# Editing a minibinder against endoribonuclease YbeY

## The starting design

The starting design was a 64-residue minibinder with three helices, set against a largely helical surface of endoribonuclease YbeY from Bacillota. All structures and binding changes described here were predicted by computation, not observed in experiments.

Target sequence: MVHINFQDRQERRSVPESLISKLTEVIEMALEYENLEDYECEVDLTLVDDAEIHQLNLEHRRIDKTTDVLSFPQYDAIKDMEDLPDPIYLGDIVISVERAIEQAKEFNHSFERELCFLTAHSMLHLFGYDHETDEAQKEMRALEESILEELGVTREV

Starting binder: MLTRAEFIAFLRRRGIPAAAAHMAWRELRDGGADTVDPAELTPEVREEIREEYEEAAEALENER

Folding the sequences together gives this model.
């Protein structure tokens, strides 16, 4: 059972209930992939504009730049833990809708796919995956695509 | 017989990346399997799983 605390704090793009439901499915699939579907999990998902995520990046990471997403994991590497807490408080995901719009254009796919991608990407970070090496980046990218494919959120290129 | 979760754990304990294990499971499920006999996951099969993943992951690096 996952408890998703969703907030939409931006007005740059309307995000319909059907898309919120799809993001919920992405989170649930990511949990299933990590064998956490039978745990009580909690995650915060917040949609913001560039100004807000810039401020958060400065305050929490000391980086004076905007970004597409910030992830604040509660655990360093839950993916490697053998004794899991119950309930599991995974942490916070913050996504810039403005950056998602621009990145969807850049990568030539829908806004909906970009939000789903960023959500999956962030869940993997909450589990403790990183992309510091080429091998880690390849693995994260493969997991992200696999999760999206399970949900019919494909890239038609 | 291994379920999905046991299959993934079995392969990860043997050094197969999680992404590779999930990719392999999906192929088996698409072929109609619900469980896997661990005796079929020989070192040769595990290396094939890794190689197939490496090819797929390389293709994804240039796309998003």

From binder helix 1, Arg4 formed a salt bridge with target Glu37 and hydrogen bonds with target Asn35 and the Glu32 backbone. In helix 2, the backbones of Ala18 and Ala19 hydrogen-bonded to target Glu139, His22 lay against target Tyr33, and Arg26 paired with target Glu149.

On binder helix 3, Tyr53 hydrogen-bonded to the backbone of target Glu139, Glu58 paired with target Lys138, and Leu60 rested on target Arg141, Ala142 and Glu145. The binder's last residue, Arg64, reached target Asp68, Glu114, Phe107 and Phe117.

Each step edited the parent sequence, meaning the best design up to that point, and was judged against it.

## Step 1: Ala19→Tyr + Tyr53→Phe

Ala19→Tyr + Tyr53→Phe was expected to reduce affinity greatly, and neither edit was kept. Binder Ala19 had fitted against target Glu139 and Leu143, where a large ring may have been hard to accommodate. Phenylalanine at 53 also lacked the hydroxyl needed to bond to the target backbone. The variant could not be placed reliably, and the effects of its edits could not be separated.

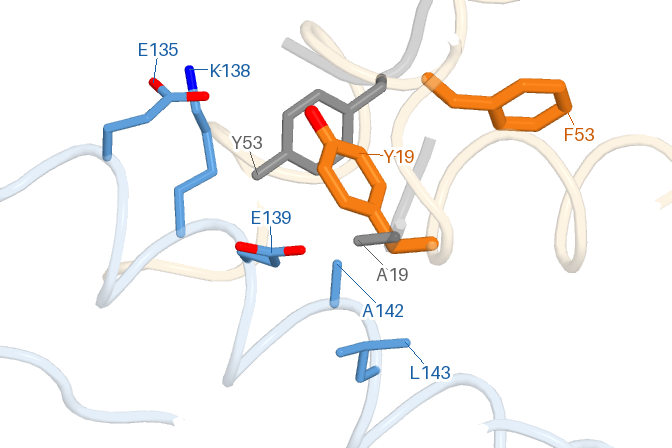
Ala19→Tyr + Tyr53→Phe, with old side chains in gray, new ones in orange, and target residues including Glu139, Ala142 and Leu143 in blue. These views use one predicted model apiece and draw its polar contacts as dashes; a bond that most other predictions lack is treated as absent in the text.

## Step 2: Ala5→Leu

Ala5→Leu was expected to hurt, so the parent sequence stayed. Binder Ala5 had only grazed target Asn35. Leucine may have been too bulky or hydrophobic beside that polar loop, but there was no dependable model of the complex to show it.

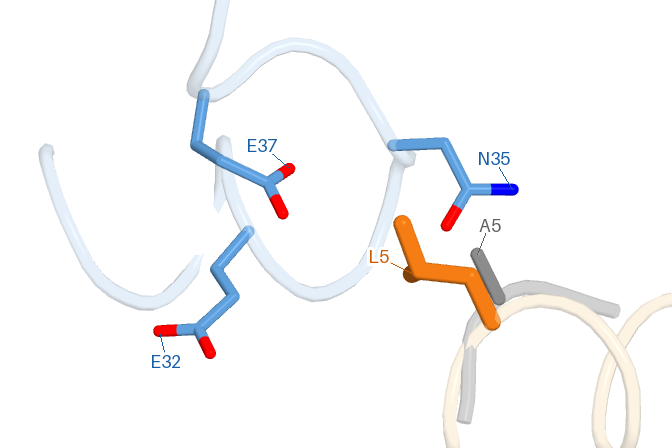
Ala5→Leu beside target Glu32, Asn35 and Glu37.

## Step 3: Ala5→Glu + Arg64→Ala

The pair Ala5→Glu + Arg64→Ala was expected to hurt badly and was dropped. Alanine could not reproduce the salt bridges from binder Arg64 to target Asp68 and Glu114, and offered little surface to target Phe107 and Phe117. Glu5, meanwhile, brought negative charge near an acidic target loop. Either could have mattered, and the variant's position was uncertain.

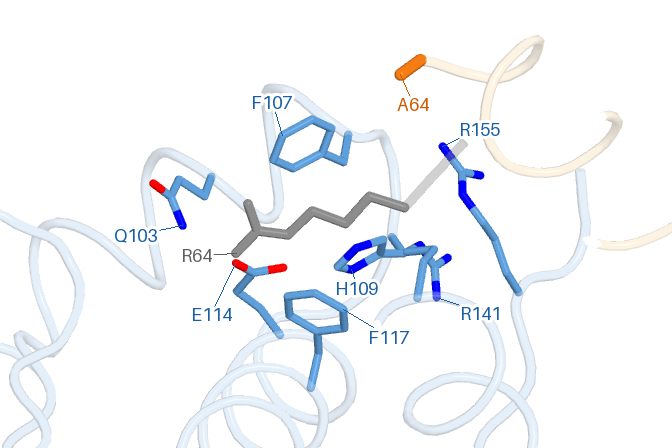
Arg64→Ala laid onto the earlier design's pose, near target Phe107, Glu114, Phe117 and Arg155.

## Step 4: His22→Trp + Arg26→Lys

His22→Trp + Arg26→Lys was expected to enhance affinity, and both edits entered the parent sequence. Binder Trp22 preserved histidine's packing against target Tyr33 and the hydrogen bond to its backbone, while the larger ring also covered target Glu32. Where Arg26 had engaged target Glu149, Lys26 paired with Glu149 and Glu150 and hydrogen-bonded to Ser146.

Elsewhere, binder Ala5 and Pro17 picked up contacts with target Asn35 and Glu139, respectively. Helix 3 lost some packing, but its Glu54 no longer lay close to the like charge of target Glu135. Broader aromatic contact and better charge pairing were plausible causes, though neither edit was isolated.

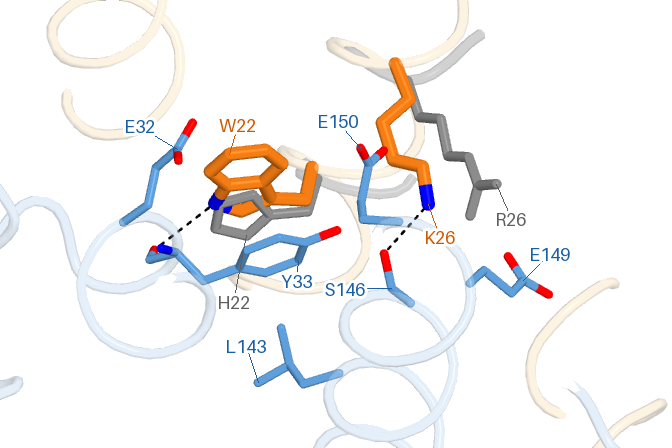
His22→Trp + Arg26→Lys with target Glu32, Tyr33, Ser146, Glu149 and Glu150.

## Step 5: Pro17→Asn

Pro17→Asn was expected to help and was carried forward. Old and new residues alike leaned on target Glu139 from the loop before binder helix 2. Nearby, binder Ala18 gained packing against target Leu143, and Ala19 traded its backbone hydrogen bond to target Glu139 for packing. Asparagine often caps the start of a helix, so it may have acted by changing how its neighbours sat.

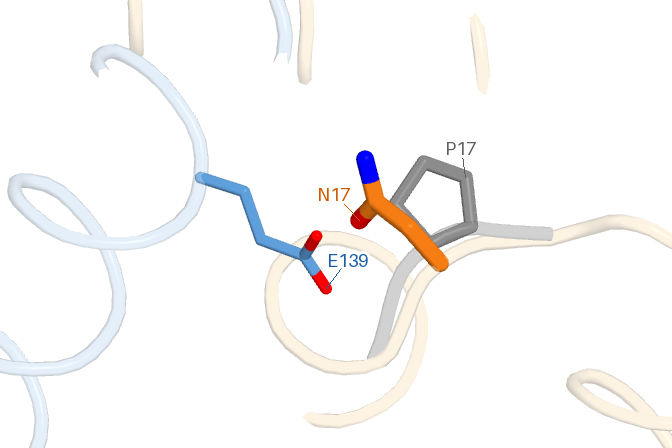
Pro17→Asn next to target Glu139.

## Step 6: Ala19→Tyr

On its own, Ala19→Tyr was expected to reduce affinity sharply, and alanine stayed. The tyrosine still touched target Leu143 but left Glu139 for Ala142 and Ser146. Binder Tyr53 lost its hydrogen bond to the target Glu139 backbone, while Glu58 and Glu61 gained packing against target Lys138. The ring probably shifted a close fit, consistent with step 1: added contact did not mean a better interface.

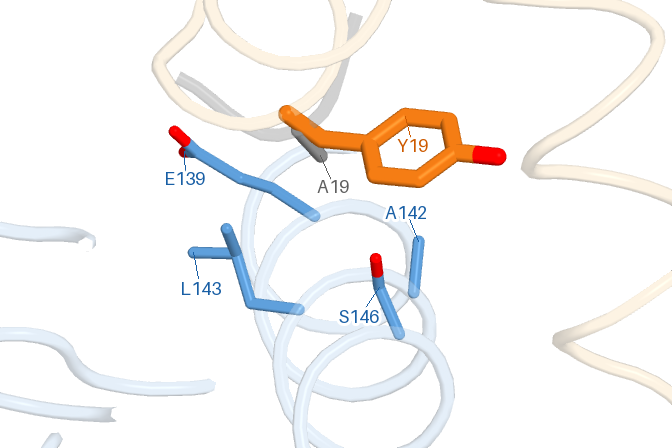
Ala19→Tyr among target Glu139, Ala142, Leu143 and Ser146.

## Step 7: Asn17→Leu + Lys26→Arg

Asn17→Leu + Lys26→Arg was expected to hurt severely and was not kept. Binder Leu17 still met target Glu139, but Ala18 lost touch with target Leu143. Arg26 retained the salt bridges to target Glu149 and Glu150, though not lysine's packing against Glu150 or its bond to the Ser146 backbone. Binder Ala19 and Arg64 gained backbone hydrogen bonds. These modest shifts did not fully explain so large an effect.

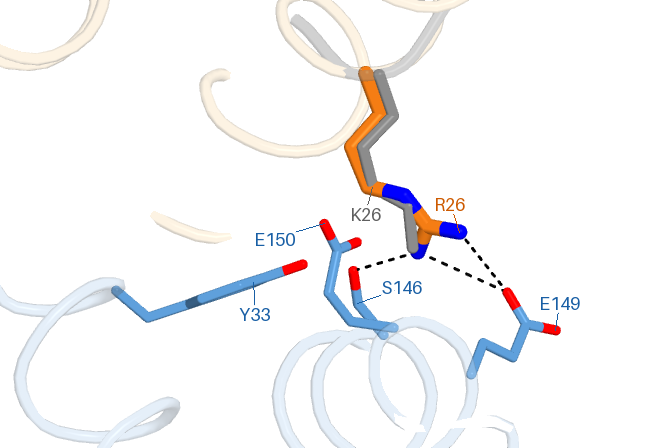
Lys26→Arg facing target Tyr33, Ser146, Glu149 and Glu150.

## Step 8: Glu61→Asp + Arg64→Glu

A large reduction in affinity was expected from Glu61→Asp + Arg64→Glu, leaving the parent sequence unchanged. Binder position 61 was marginal to the interface before and after. Glu64 held none of arginine's contacts, and neighbouring Glu63 lost its backbone hydrogen bond to target Arg141. Repulsion from target Asp68 and Glu114 could have loosened the tail, although the charge reversal was not tested alone.

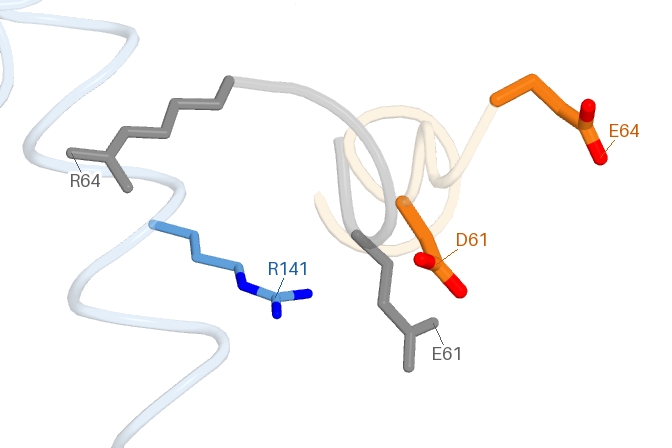
Glu61→Asp + Arg64→Glu near target Arg141, with the old binder laid onto the new pose.

## Step 9: Arg4→Tyr + Lys26→Gln

Together, Arg4→Tyr + Lys26→Gln were expected to hurt greatly, and both were discarded. In the parent sequence, Arg4 paired with target Glu32 and Glu37, and Lys26 with target Glu149 and Glu150. Tyrosine and glutamine can form hydrogen bonds but not salt bridges, so attraction to both acidic patches presumably fell. No trustworthy binding arrangement emerged.

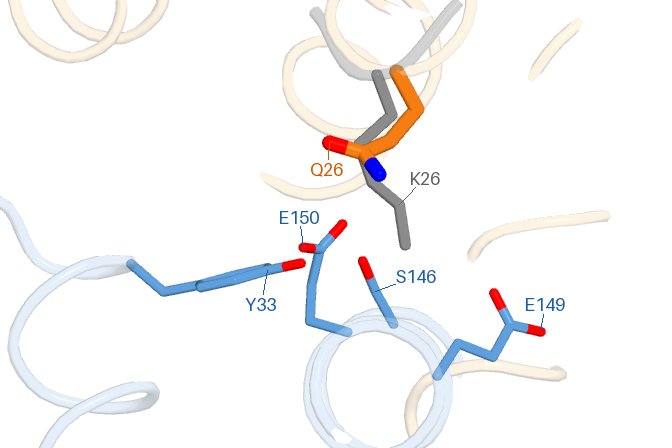
Lys26→Gln laid onto the earlier design's pose, with target Tyr33, Ser146, Glu149 and Glu150.

## Step 10: Glu54→Met + Arg64→Met

Glu54→Met + Arg64→Met was expected to reduce affinity and was set aside. Binder Glu54 had only brushed target Lys138, and Met54 found no lasting partner. Met64 lay against target Arg141 instead of occupying arginine's acidic and aromatic site, and binder Glu63 lost its bond to Arg141. This suggested that a long side chain without charge was insufficient at 64, though Met54 may have contributed.

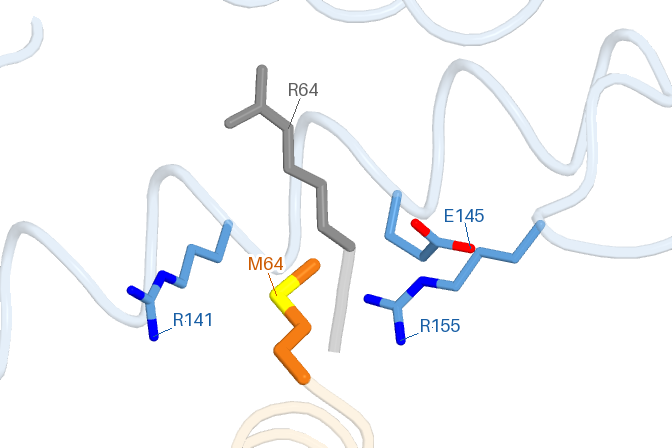
Arg64→Met near target Arg141, Glu145 and Arg155, with the old binder laid onto the new pose.

## Step 11: Glu61→Ala

Glu61→Ala was expected to leave affinity about the same, and the parent sequence kept glutamate. On binder helix 3, Glu61 had made only glancing contact with target Lys138, and alanine made no consistent contact. There was apparently little to lose here.

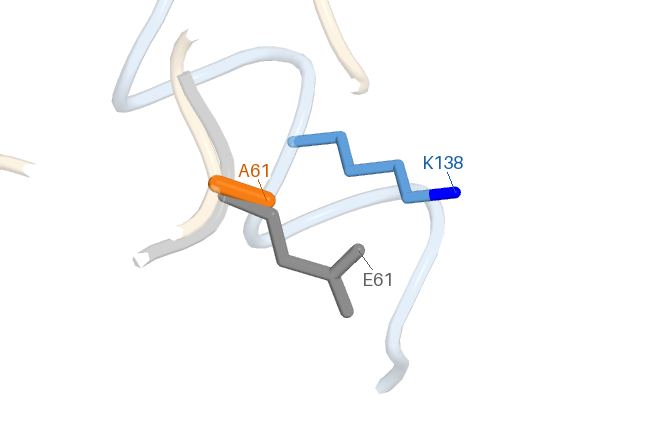
Glu61→Ala near target Lys138.

## Step 12: Lys26→Glu

Lys26→Glu was expected to reduce affinity steeply, so lysine remained. The edit placed a negative charge where the binder had formed salt bridges with target Glu149 and Glu150 and hydrogen bonds with Ser146. Attraction probably turned into repulsion. Although the variant's placement was unresolved, this single edit showed the sensitivity of position 26.

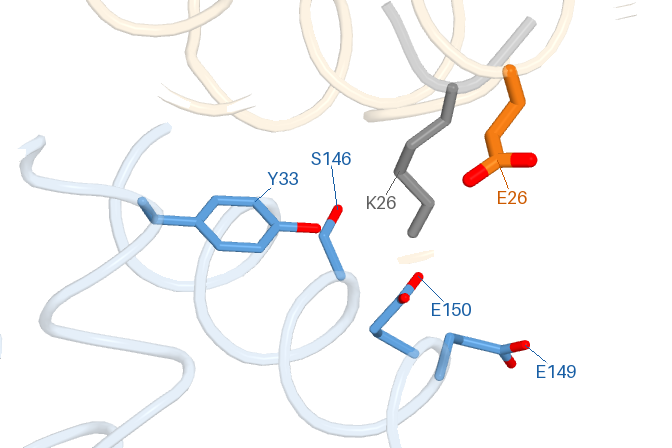
Lys26→Glu with target Tyr33, Ser146, Glu149 and Glu150.

## Step 13: Ala5→Gly + Lys26→Phe

Ala5→Gly + Lys26→Phe was expected to hurt considerably and went no further. Binder Phe26 rested against target Tyr33 and Glu150 but made none of lysine's polar interactions, and binder Glu58 lost its salt bridge to target Lys138. Ring packing seemed a poor substitute for charge. Gly5 skimmed target Asn35 as alanine had, but its flexibility could also have destabilized helix 1.

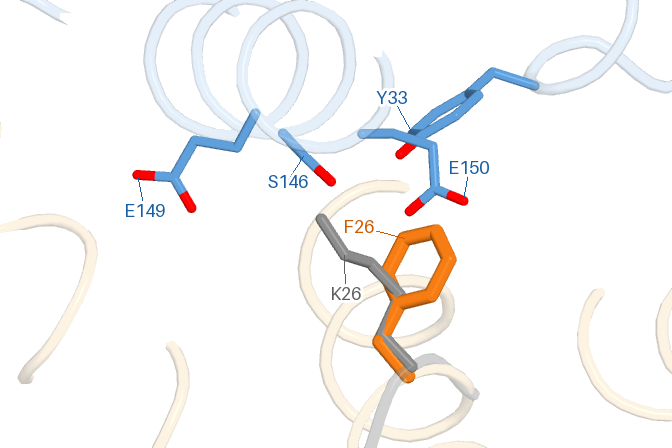
Lys26→Phe beside target Tyr33, Ser146, Glu149 and Glu150.

## Step 14: Asn17→Gln + Arg64→Ala

With Asn17→Gln + Arg64→Ala, affinity was expected to fall greatly, and the pair was dropped. As in step 3, the binder lost the side chain that reached target Asp68, Glu114, Phe107 and Phe117, and the complex could not be modelled with confidence. Glutamine also generally caps helices less well than asparagine, a possible further cost beside target Glu139.

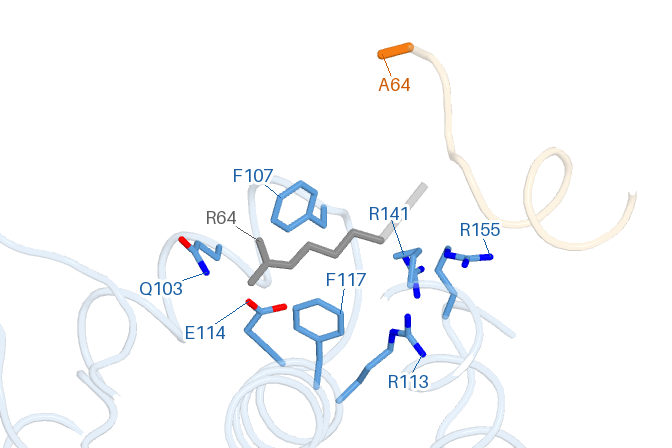
Arg64→Ala laid onto the earlier design's pose, among target Phe107, Arg113, Glu114, Phe117 and Arg155.

## Step 15: Arg29→Ala

The single edit Arg29→Ala was expected to hurt badly and was not adopted. From binder helix 2, Arg29 had formed a salt bridge with target Glu150, whereas alanine made no stable contact. Binder Lys26 also lost its packing against that glutamate and a hydrogen bond to target Ser146, while Ala19 and Tyr53 repacked against target Ala142. Arg29 therefore seemed both to supply charge and to keep the helix seated.

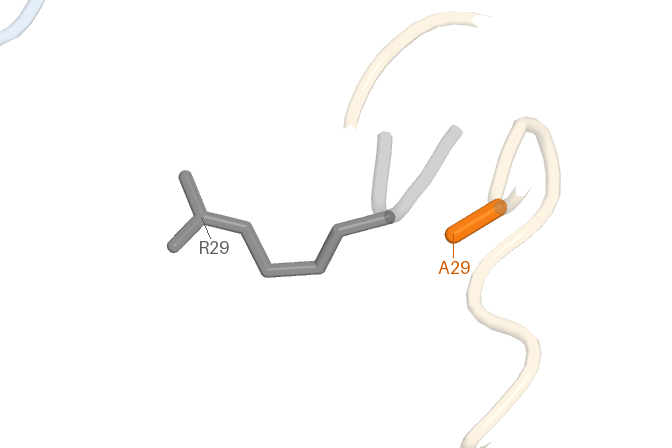
Arg29→Ala with the old binder laid onto the new pose and no target residue near enough to be drawn.

## Step 16: Ala5→Ser + Ala18→Leu

Ala5→Ser + Ala18→Leu was expected to enhance affinity, and the variant became the parent sequence. Binder Leu18 kept the backbone hydrogen bond to target Glu139 and the contact with Leu143, and additionally reached target Tyr33. It plausibly filled hydrophobic space between the two target helices. Binder Ser5 hydrogen-bonded to target Asn35 through its backbone, so the role of its hydroxyl was unclear. Neither edit could be credited alone.

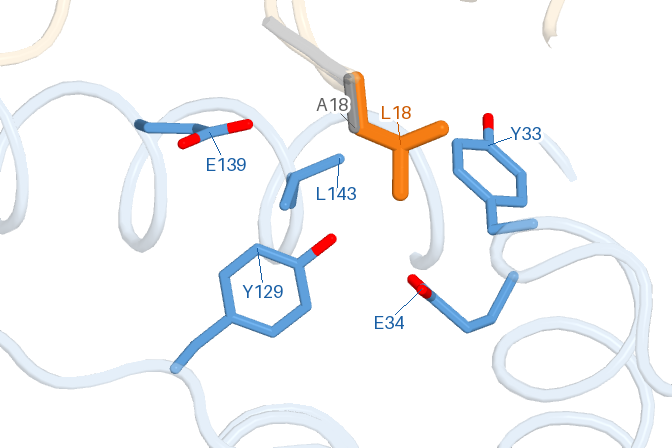
Ala18→Leu among target Tyr33, Glu34, Tyr129, Glu139 and Leu143.

## Step 17: Glu54→Met + Leu60→Met

Glu54→Met + Leu60→Met was expected to hurt, and neither edit was retained. In this parent sequence, Glu54 formed a salt bridge with target Lys138, which methionine gave up. Binder Met60 still covered target Ala142 and Glu145 but, unlike leucine, missed Arg141. Either loss could have loosened helix 3, despite a new backbone hydrogen bond from binder Arg64 to target Arg113.

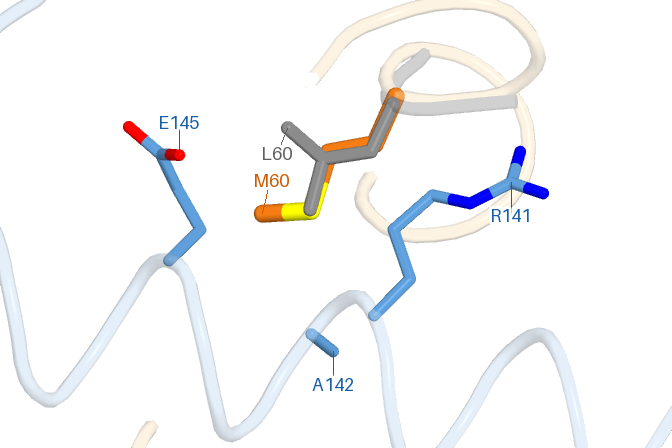
Leu60→Met with target Arg141, Ala142 and Glu145.

## Step 18: Trp22→Tyr + Glu61→Phe

Trp22→Tyr + Glu61→Phe was expected to reduce affinity drastically and was discarded. Binder Trp22 had spanned target Glu32 and Tyr33 and bonded to the Tyr33 backbone, a geometry that tyrosine might not match. Phe61 put a hydrophobic ring at the interface edge near target Lys138. Without a reliable structure for the variant, both explanations remained tentative.

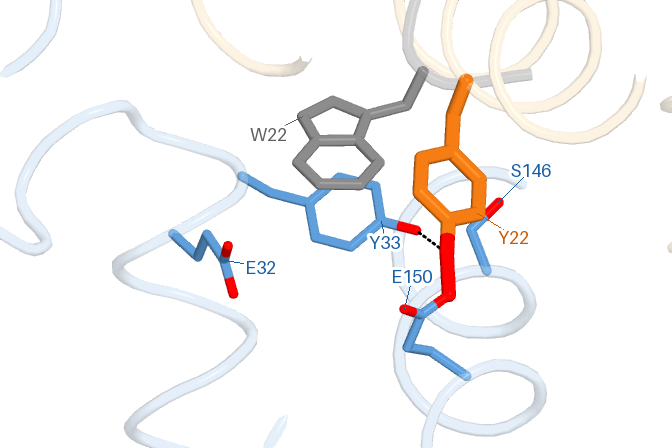
Trp22→Tyr with target Glu32, Tyr33, Ser146 and Glu150.

## Step 19: Glu54→Arg + Glu61→Asp

Reduced affinity was expected from Glu54→Arg + Glu61→Asp, so the parent sequence stood. Binder Arg54 lost glutamate's salt bridge to target Lys138 and found no replacement, while Asp61 stayed at the fringe of that lysine. Binder Lys26 also lost packing against target Glu150. Removing an acid opposite a basic residue was a plausible cause, though it was not isolated.

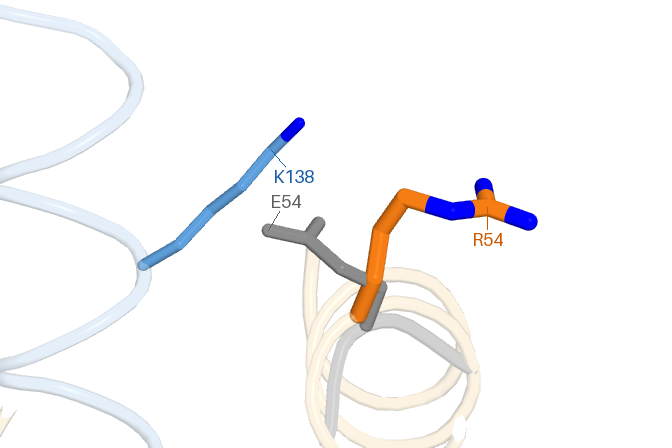
Glu54→Arg near target Lys138.

## The final design

The best design came from step 16 and carried Ala5→Ser + Pro17→Asn + Ala18→Leu + His22→Trp + Arg26→Lys. Together these edits were expected to enhance affinity greatly over the start, and the interface was predicted with confidence.

Final binder: MLTRSEFIAFLRRRGINLAAAWMAWKELRDGGADTVDPAELTPEVREEIREEYEEAAEALENER

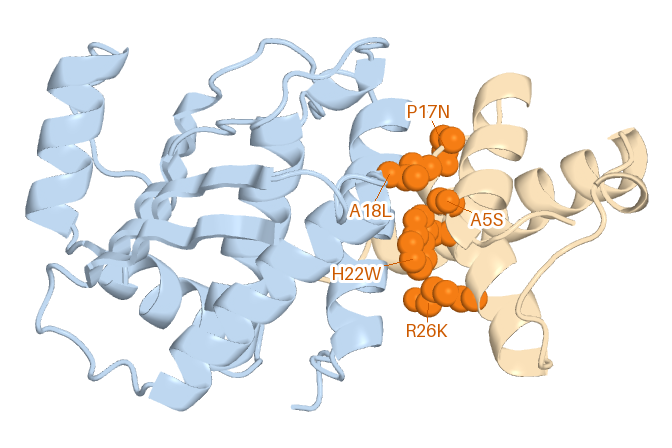
The whole final complex, with the target in pale blue, the binder in pale orange, and side chains that differ from the start as orange spheres.

## What this target wanted from a binder

The predictions favored positive side chains opposite the target's acidic patches: binder Lys26 and Arg29 at target Glu149 and Glu150, Arg4 at target Glu32 and Glu37, and Arg64 at target Glu114, beside Phe107 and Phe117. Opposite target Lys138, they favored keeping the negative charge of binder Glu54.

Around helix 2, the preferred combination was Asn17 at the helix entrance, Leu18 spanning target Tyr33 and Leu143, a small Ala19, and the broad ring of Trp22 over target Glu32 and Tyr33. On helix 3, the best design retained the hydrogen-bonding Tyr53 and the branched Leu60, although neither was edited alone.

The predictions argued against removing or reversing the binder's interfacial positive charges, putting a large ring at 19, or placing leucine at 5, where small residues were preferred. Binder position 61 tolerated alanine and appeared to carry little of the interface.